Student: The target is a haemolysin-type calcium binding-related domain-containing protein from Simonsiella muelleri: MCLNLLLLPLMPTVYRTITGNIFANQLFGGSGNDIIKGLLGNDALNGGLGNDRLEGGLGADTYVFKAGDGHDRLYDSGGNDTLRLKDVSLDRLWFSRDGKNLHIDVLDNGGSVTIENYFTSAKSTHFTINAIEHFQTDGRHLFSSYVNRLLNIMKKFKPTEHVDWNVDMQKQHYLQNNHIEQYWQSIEQY

The starting minibinder is: MTVRIRLSDDGDRLFVIVTDDNGNVLLTKEVDLRKGRVTEKESDDVTIVVTVTDNGEITVNVIPKQ

The two are predicted to dock like this:
């Protein structure tokens, strides 16, 4: 009998919306599936753990994502904005499209970031005002002008059956074999 | 002026730090969101008003003192 079904009480994950003000804000959501809105000002938005919705608003905003933060969605309204991927090597970043959206997987169960309405249509390579201009890992910087090149490289990946490597390991090897680091600048040069 | 706002992992507490443009800390306060929908905290330099709506939206209004 498999069975004492032990029903532990779920701690409620508090769903919160944090809305900034007209000043520069640094907003941290903690855990839970949060909505964080920067509004005006040059804001830093960190959803923390959970599947968060981040809206930088106007200004030069920074979105912060760390491996394991879940699956976050970014709704950017323009400005000179940055996605900062903390403690993640560039070999773990897999760029793809979902219609008009830019999608970035952090490989090896690191979560993901979707940037809504990055492209003007599902078939276009042109960016909207909602596009994020800067992507940073620790020590490296990617300008949005290279996004379509990375997408073209990564869409050609074909997984194989492999005795030792799962798909994410194959993707990381594929990025190394295609020398994708050449598109990332050292932060010293930036 | 920069306003740093951190929600605790359980969603019950809010930590607020207000600094001026020179980096001087004007206020550091912890707000227990369970104790009410409107909470006022102050320092010698600023007052903050933390509001939680029925749908869980948290705003922080900052009022400098003269």
């Amino acid at each position: 009998m498999c069975l004492n079904l032990l029903l532990l009480p779920l701690m409620p994950t508090v769903y919160r919306t944090i809305t900034g003000n007209i000043f520069a804000n640094q907003l941290f959501g903690g855990s839970g599936n949060d909505i964080i809105k920067g509004l005006l000002g040059n804001d830093a938005l960190n959803g923390g753990l959970g599947n968060d919705r981040l809206e930088g608003g106007l200004g030069a905003d920074t979105y912060v994502f760390k491996a394991g933060d879940g699956h976050d969605r970014l709704y950017d309204s323009g400005g000179n904005d940055t996605l900062r991927l903390k403690d993640v090597s560039l070999d773990r970043l897999w760029f793809s499209r979902d219609g008009k959206n830019l999608h970035i997987d952090v490989l090896d169960n690191g979560g993901s970031v979707t940037i809504e309405n990055y492209f003007t249509s599902a078939k276009s390579t042109h960016f909207t005002i909602n596009a994020i201009e800067h992507f940073q890992t620790d020590g490296r910087h990617l300008f949005s002008s290279y996004v379509n090149r990375l997408l073209n490289i990564m869409k050609k990946f074909k997984p194989t059956e492999h005795v030792d490597w799962n798909v994410d390991m194959q993707k990381q090897h594929y990025l190394q074999n295609n020398h994708i680091e050449q598109y990332w600048q050292s932060i010293e040069q930036y | 002026m920069t306003v740093r706002i951190r929600l605790s992992d359980d969603g019950d507490r809010l930590f607020v730090i207000v600094t001026d443009d020179n980096g001087n800390v004007l206020l550091t306060k912890e707000v227990d969101l369970r104790k009410g929908r409107v909470t006022e905290k102050e320092s010698d330099d600023v007052t903050i008003v933390v509001t939680v709506t029925d749908n869980g939206e948290i705003t922080v209004n900052v009022i400098p003192k003269q």

Where do they meet?

Tutor: Along the target's strands, around Arg16 to Thr19 and Ala24 to Phe28, and nearby loops. The binder's first and sixth strands pair with them through backbone hydrogen bonds. Every structure and binding effect here is computed, a judgment of a predicted interface rather than a measurement.

Student: The first trial swaps the binder's Val3 to Thr, Ile5 to Phe and Leu7 to Met. What happens?

Tutor: A large predicted loss, with no reliable pose. All three sit in the first strand, where Ile5 rests on target Leu27, and Leu7 on target Arg16, Ile18 and Gly29. Differently shaped side chains may fit poorly there.

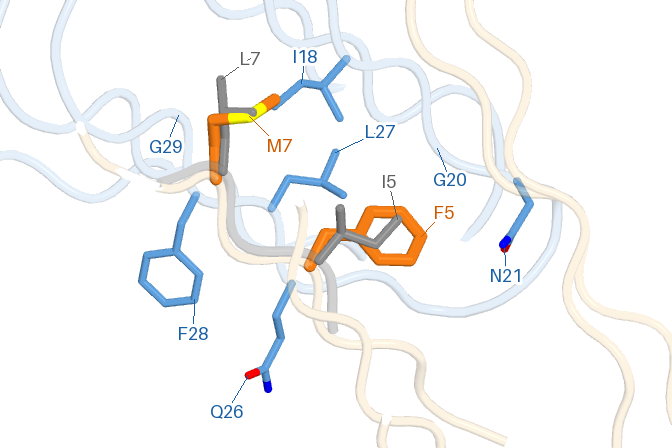
Leu7 to Met and Ile5 to Phe near target Ile18, Leu27 and Phe28, with old side chains gray, new ones orange and target residues blue. Only one of the repeated predictions is pictured each time, with dashes for its possible hydrogen bonds; the text follows the consensus of the predictions, so the two can differ.

Student: What about Val3 to Thr, Asp12 to Asn and Thr59 to Ser?

Tutor: A predicted gain, making this the working design. Position 3 keeps its backbone pairing and trades packing on target Phe23 for a hydrogen bond to target Asn21, plausibly suiting threonine's hydroxyl. Asn12 and Ser59 only graze the target. Credit is unresolved, but the earlier loss now points toward positions 5 and 7.

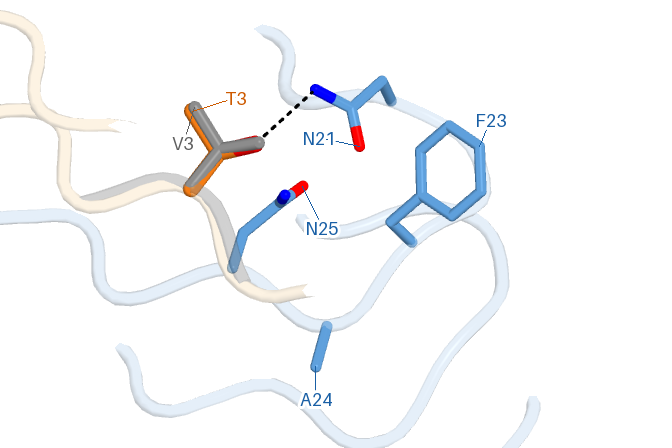
Val3 to Thr beside target Asn21 and Phe23.

Student: And Ile17 to Thr, Gly36 to Glu and Val49 to Ile?

Tutor: These bring a predicted gain and are kept. None steadily touches the target, before or after. Binder Leu33 now packs against target Arg16, so the effect may be indirect.

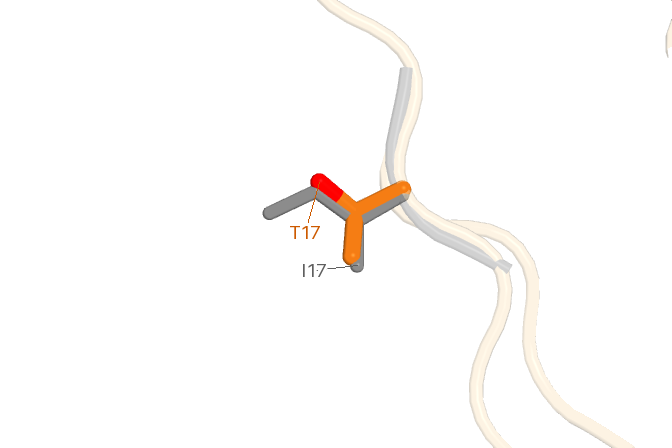
Ile17 to Thr, with no target residue close enough to draw.

Student: Leu7 to Ile, Val52 to Asp and Pro64 to Ala?

Tutor: The predicted loss is large, and the pose uncertain. Isoleucine branches nearer the backbone than Leu7, possibly spoiling its fit. Asp52 also puts charge in a strand, and alanine replaces a proline resting on target Phe23.

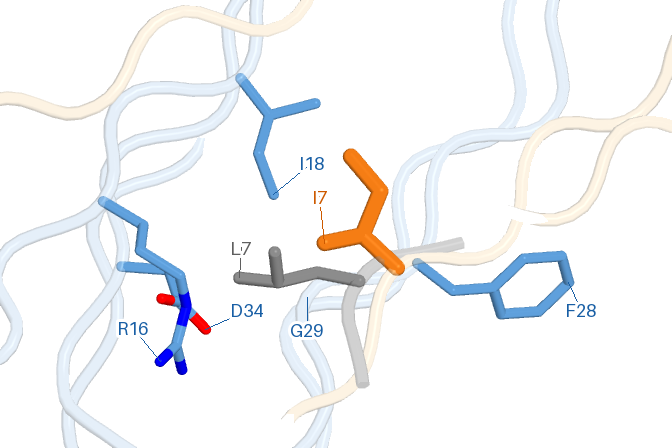
Leu7 to Ile near target Arg16, Ile18 and Gly29.

Student: How do Ser8 to Ala, Leu33 to Gly and Ile58 to Leu fare?

Tutor: They give a large predicted loss and no dependable pose. Ser8 only brushes the target, but Leu33 packs on target Arg16, and Ile58, in the sixth strand, on target Arg16 and Ile18. Removing one side chain and reshaping the other may undo that packing.

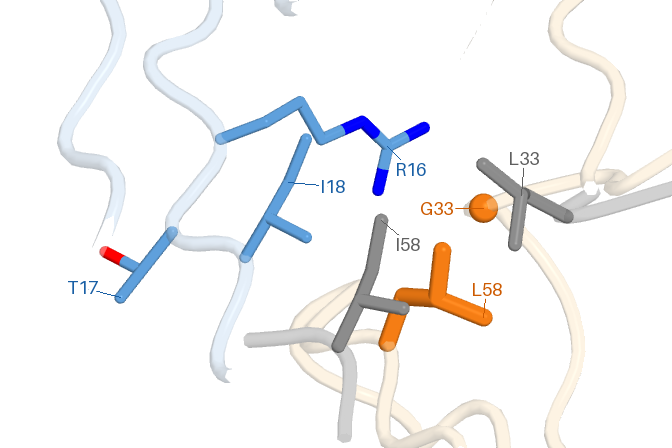
Ile58 to Leu and Leu33 to Gly, laid onto the earlier pose near target Arg16 and Ile18.

Student: Leu7 to His, Leu33 to Met and Gly56 to Glu?

Tutor: A large predicted loss, without a trustworthy pose. All three original residues lie by target Arg16. Histidine's polar ring may be a poor substitute for leucine, though the other swaps could contribute.

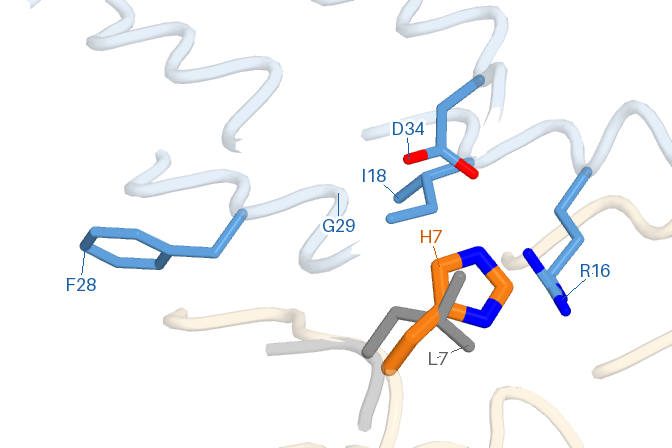
Leu7 to His near target Arg16 and Ile18.

Student: Suppose Leu7 goes to Asp, Asp9 to Leu and Ser59 to His?

Tutor: The prediction is a large loss, with no settled pose. Asp7 would bring charge beside hydrophobic target Ile18, while leucine lacks the polar side chain of Asp9, which hydrogen-bonds to target Ser31's backbone.

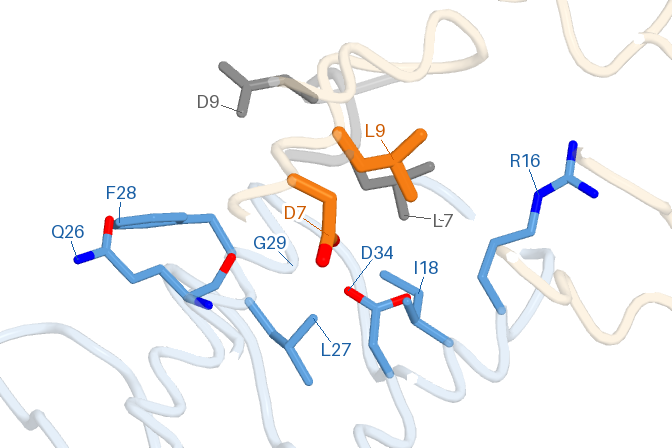
Leu7 to Asp and Asp9 to Leu, laid onto the earlier pose near target Arg16, Ile18 and Gly29.

Student: What of Thr3 to Ile, Leu7 to Arg and Val52 to Ile?

Tutor: Again a large predicted loss and an unreliable pose. Ile3 lacks a hydroxyl for target Asn21, and Arg7 would put positive charge near target Arg16. Since hydrophobic replacements for Leu7 also accompany losses, I infer that shape matters too.

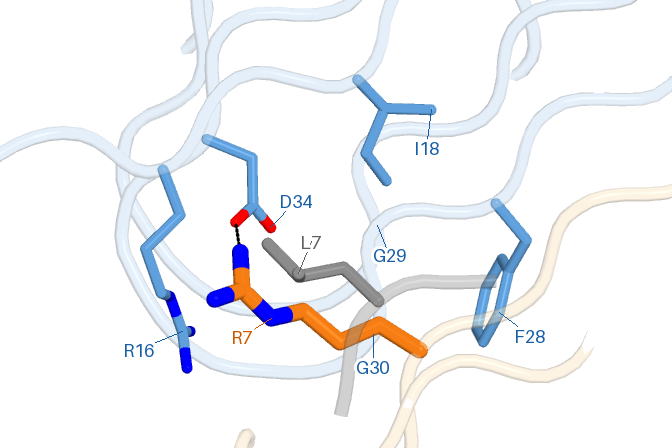
Leu7 to Arg near target Arg16, Ile18 and Asp34.

Student: Now the binder's Thr19 to Phe, Val38 to Leu and Thr39 to Val?

Tutor: A predicted gain, so they join the working design. These strand positions make no steady target contact either way, and binder Asp9 loses its hydrogen bond to target Ser31. The contacts don't explain the gain.

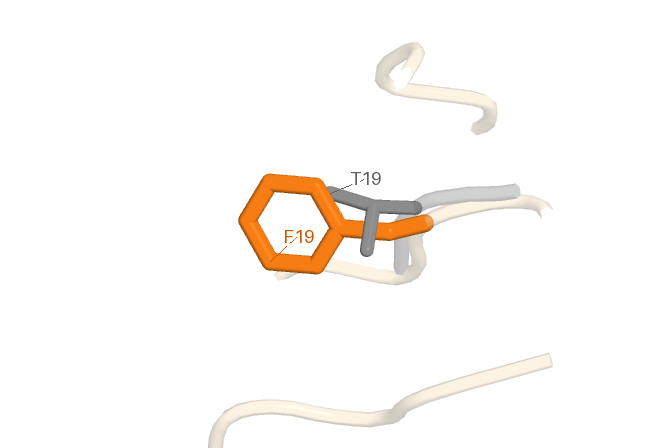
Thr19 to Phe, with no target residue close enough to draw.

Student: Leu33 to Met, Gly56 to Lys and Ile58 to Phe?

Tutor: That is a large predicted loss, leaving the pose in doubt. Phenylalanine may crowd the spot Ile58 fills against target Ile18, and Lys56 adds positive charge near target Arg16. With Ile58 to Leu also accompanying a loss, isoleucine's particular shape may matter.

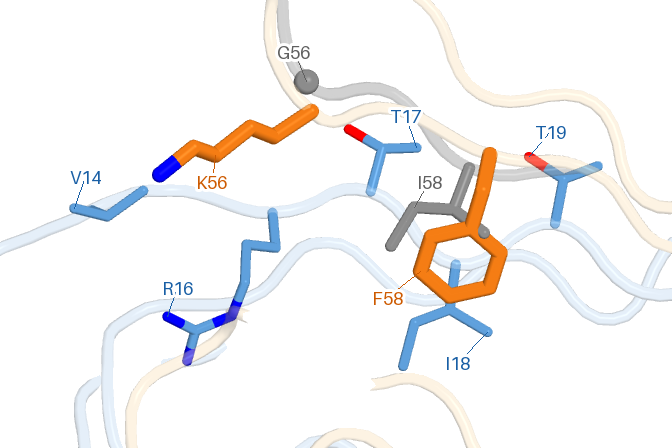
Ile58 to Phe and Gly56 to Lys near target Arg16, Thr17 and Ile18.

Student: And Gly11 to Arg, Val52 to Lys and Gly56 to Lys?

Tutor: A large predicted loss, despite new contacts. Loop residue Arg11 keeps glycine's backbone bond to target Arg16, and adds a salt bridge to target Asp34 and hydrogen bonds to target Val14 and Ser31. But it sits close to that like-charged Arg16, and neither lysine makes firm contact. Binder Leu33 and Ile58 lose packing on target Arg16 and Ile18 respectively, which may outweigh the additions.

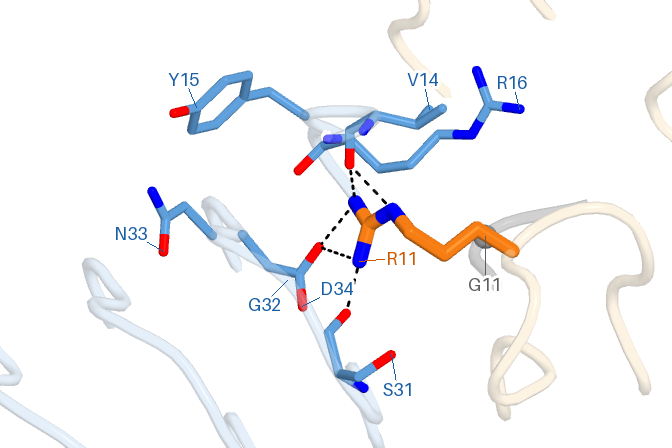
Gly11 to Arg among target Val14, Arg16, Ser31 and Asp34.

Student: Met1 to Gln, Arg4 to Gln and Asp9 to Glu?

Tutor: This time, a predicted loss. Gln4 preserves arginine's contacts with target Gln26 and Phe28, and Glu9 gains hydrogen bonds to target Ser31. However, the packing of Met1 and binder Val62 on target Phe23 fades, and binder Val60 loses its bond to target Asn21. That end of the interface may be loosening.

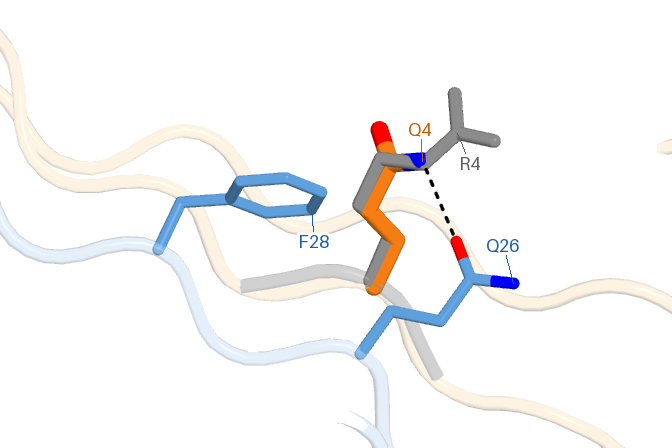
Arg4 to Gln beside target Gln26 and Phe28.

Student: What follows Ile5 to Tyr, Ser8 to Gly and Val60 to Asp?

Tutor: A large predicted loss with no credible pose. Tyrosine may be too bulky where Ile5 meets target Leu27. Aspartate favors strands less than valine, possibly disturbing Val60's backbone bonds to target Thr19 and Asn21.

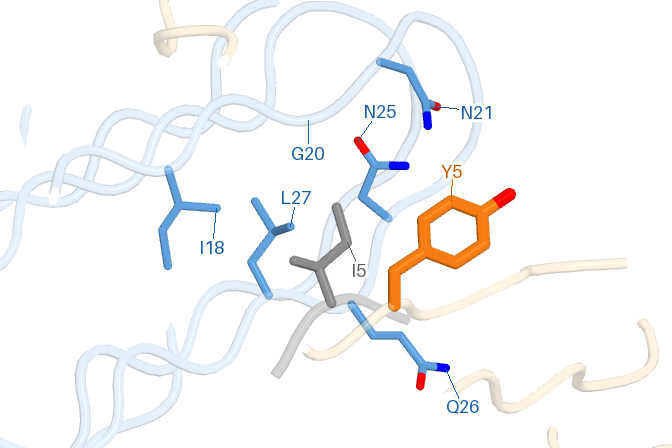
Ile5 to Tyr, laid onto the earlier pose near target Ile18 and Leu27.

Student: Asp45 to Tyr, Asn55 to Lys and Ile63 to Arg?

Tutor: The result is a predicted gain, and all are carried forward. None of these positions has steady target contact, old or new. Binder Asp9 regains its bond to target Ser31 while binder Val62 leaves target Phe23, so the cause is unclear.

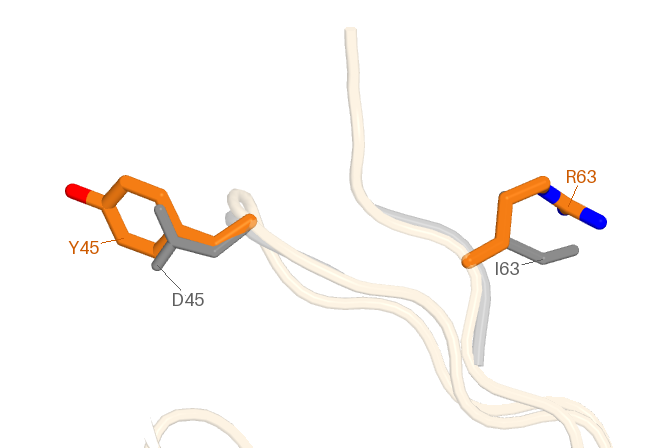
Asp45 to Tyr and Ile63 to Arg, with no target residue close enough to draw.

Student: Ile5 to Arg, Asp10 to Lys and Ser59 to Gln?

Tutor: A large predicted loss, and no pose to rely on. Like phenylalanine and tyrosine, arginine outsizes Ile5, and it brings charge toward target Leu27. Lys10 also reverses the charge of a loop residue whose backbone bonds to target Val14.

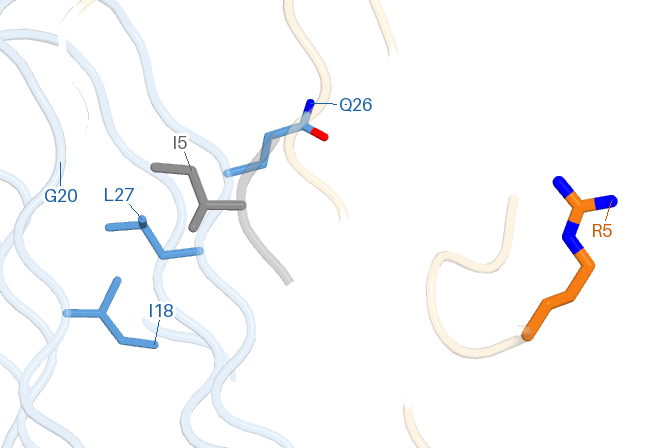
Ile5 to Arg, laid onto the earlier pose near target Ile18 and Leu27.

Student: Arg4 to Tyr, Glu57 to Thr and Val60 to Ile?

Tutor: Together they cause a large predicted loss. Tyr4 still packs on target Phe28 but drops arginine's hydrogen bond and packing with target Gln26. Thr57 and Ile60 preserve their predecessors' contacts, while binder Gly56 loses its backbone bond to target Arg16. The lost bonds may be responsible.

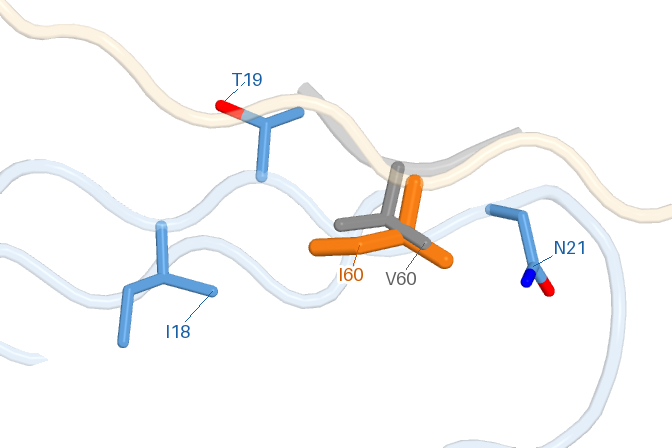
Val60 to Ile near target Ile18, Thr19 and Asn21.

Student: Which design comes out best?

Tutor: The working design completed by Tyr45, Lys55 and Arg63, a large predicted gain over the start, with a confidently modelled interface: MTTRIRLSDDGNRLFVTVFDDNGNVLLTKEVDLRKERLVEKESDYVTIIVTVTDKGEISVNVRPKQ

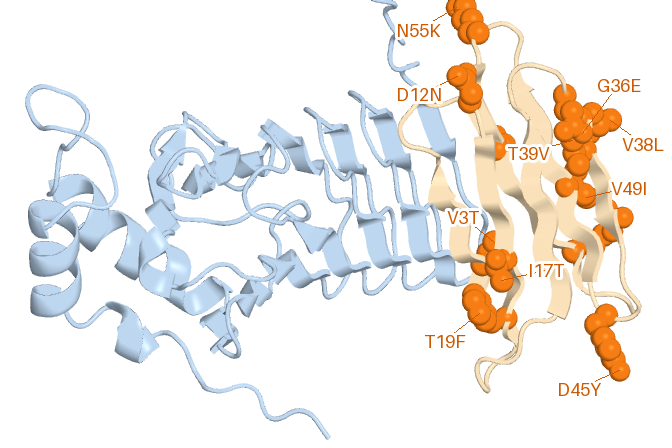
The final complex, target pale blue and binder pale orange, with side chains that differ from the start as orange spheres.

Student: So what does this target want?

Tutor: The predictions favor two binder strands pairing with its backbone, carrying aliphatic side chains of the original shapes: Ile5 against target Leu27, and Leu7 and Ile58 against target Arg16 and Ile18, with Leu33 also on that arginine. Around them, they favor Thr3's hydroxyl by target Asn21, a hydrogen-bonding side chain at position 4 for target Gln26, and Met1 and Pro64 on target Phe23.

They disfavor bulk, charge or even altered branching at those central positions, and replacing binder Gly11 or Gly56 with charged residues beside target Arg16. Because swaps always come in groups, each preference remains an inference.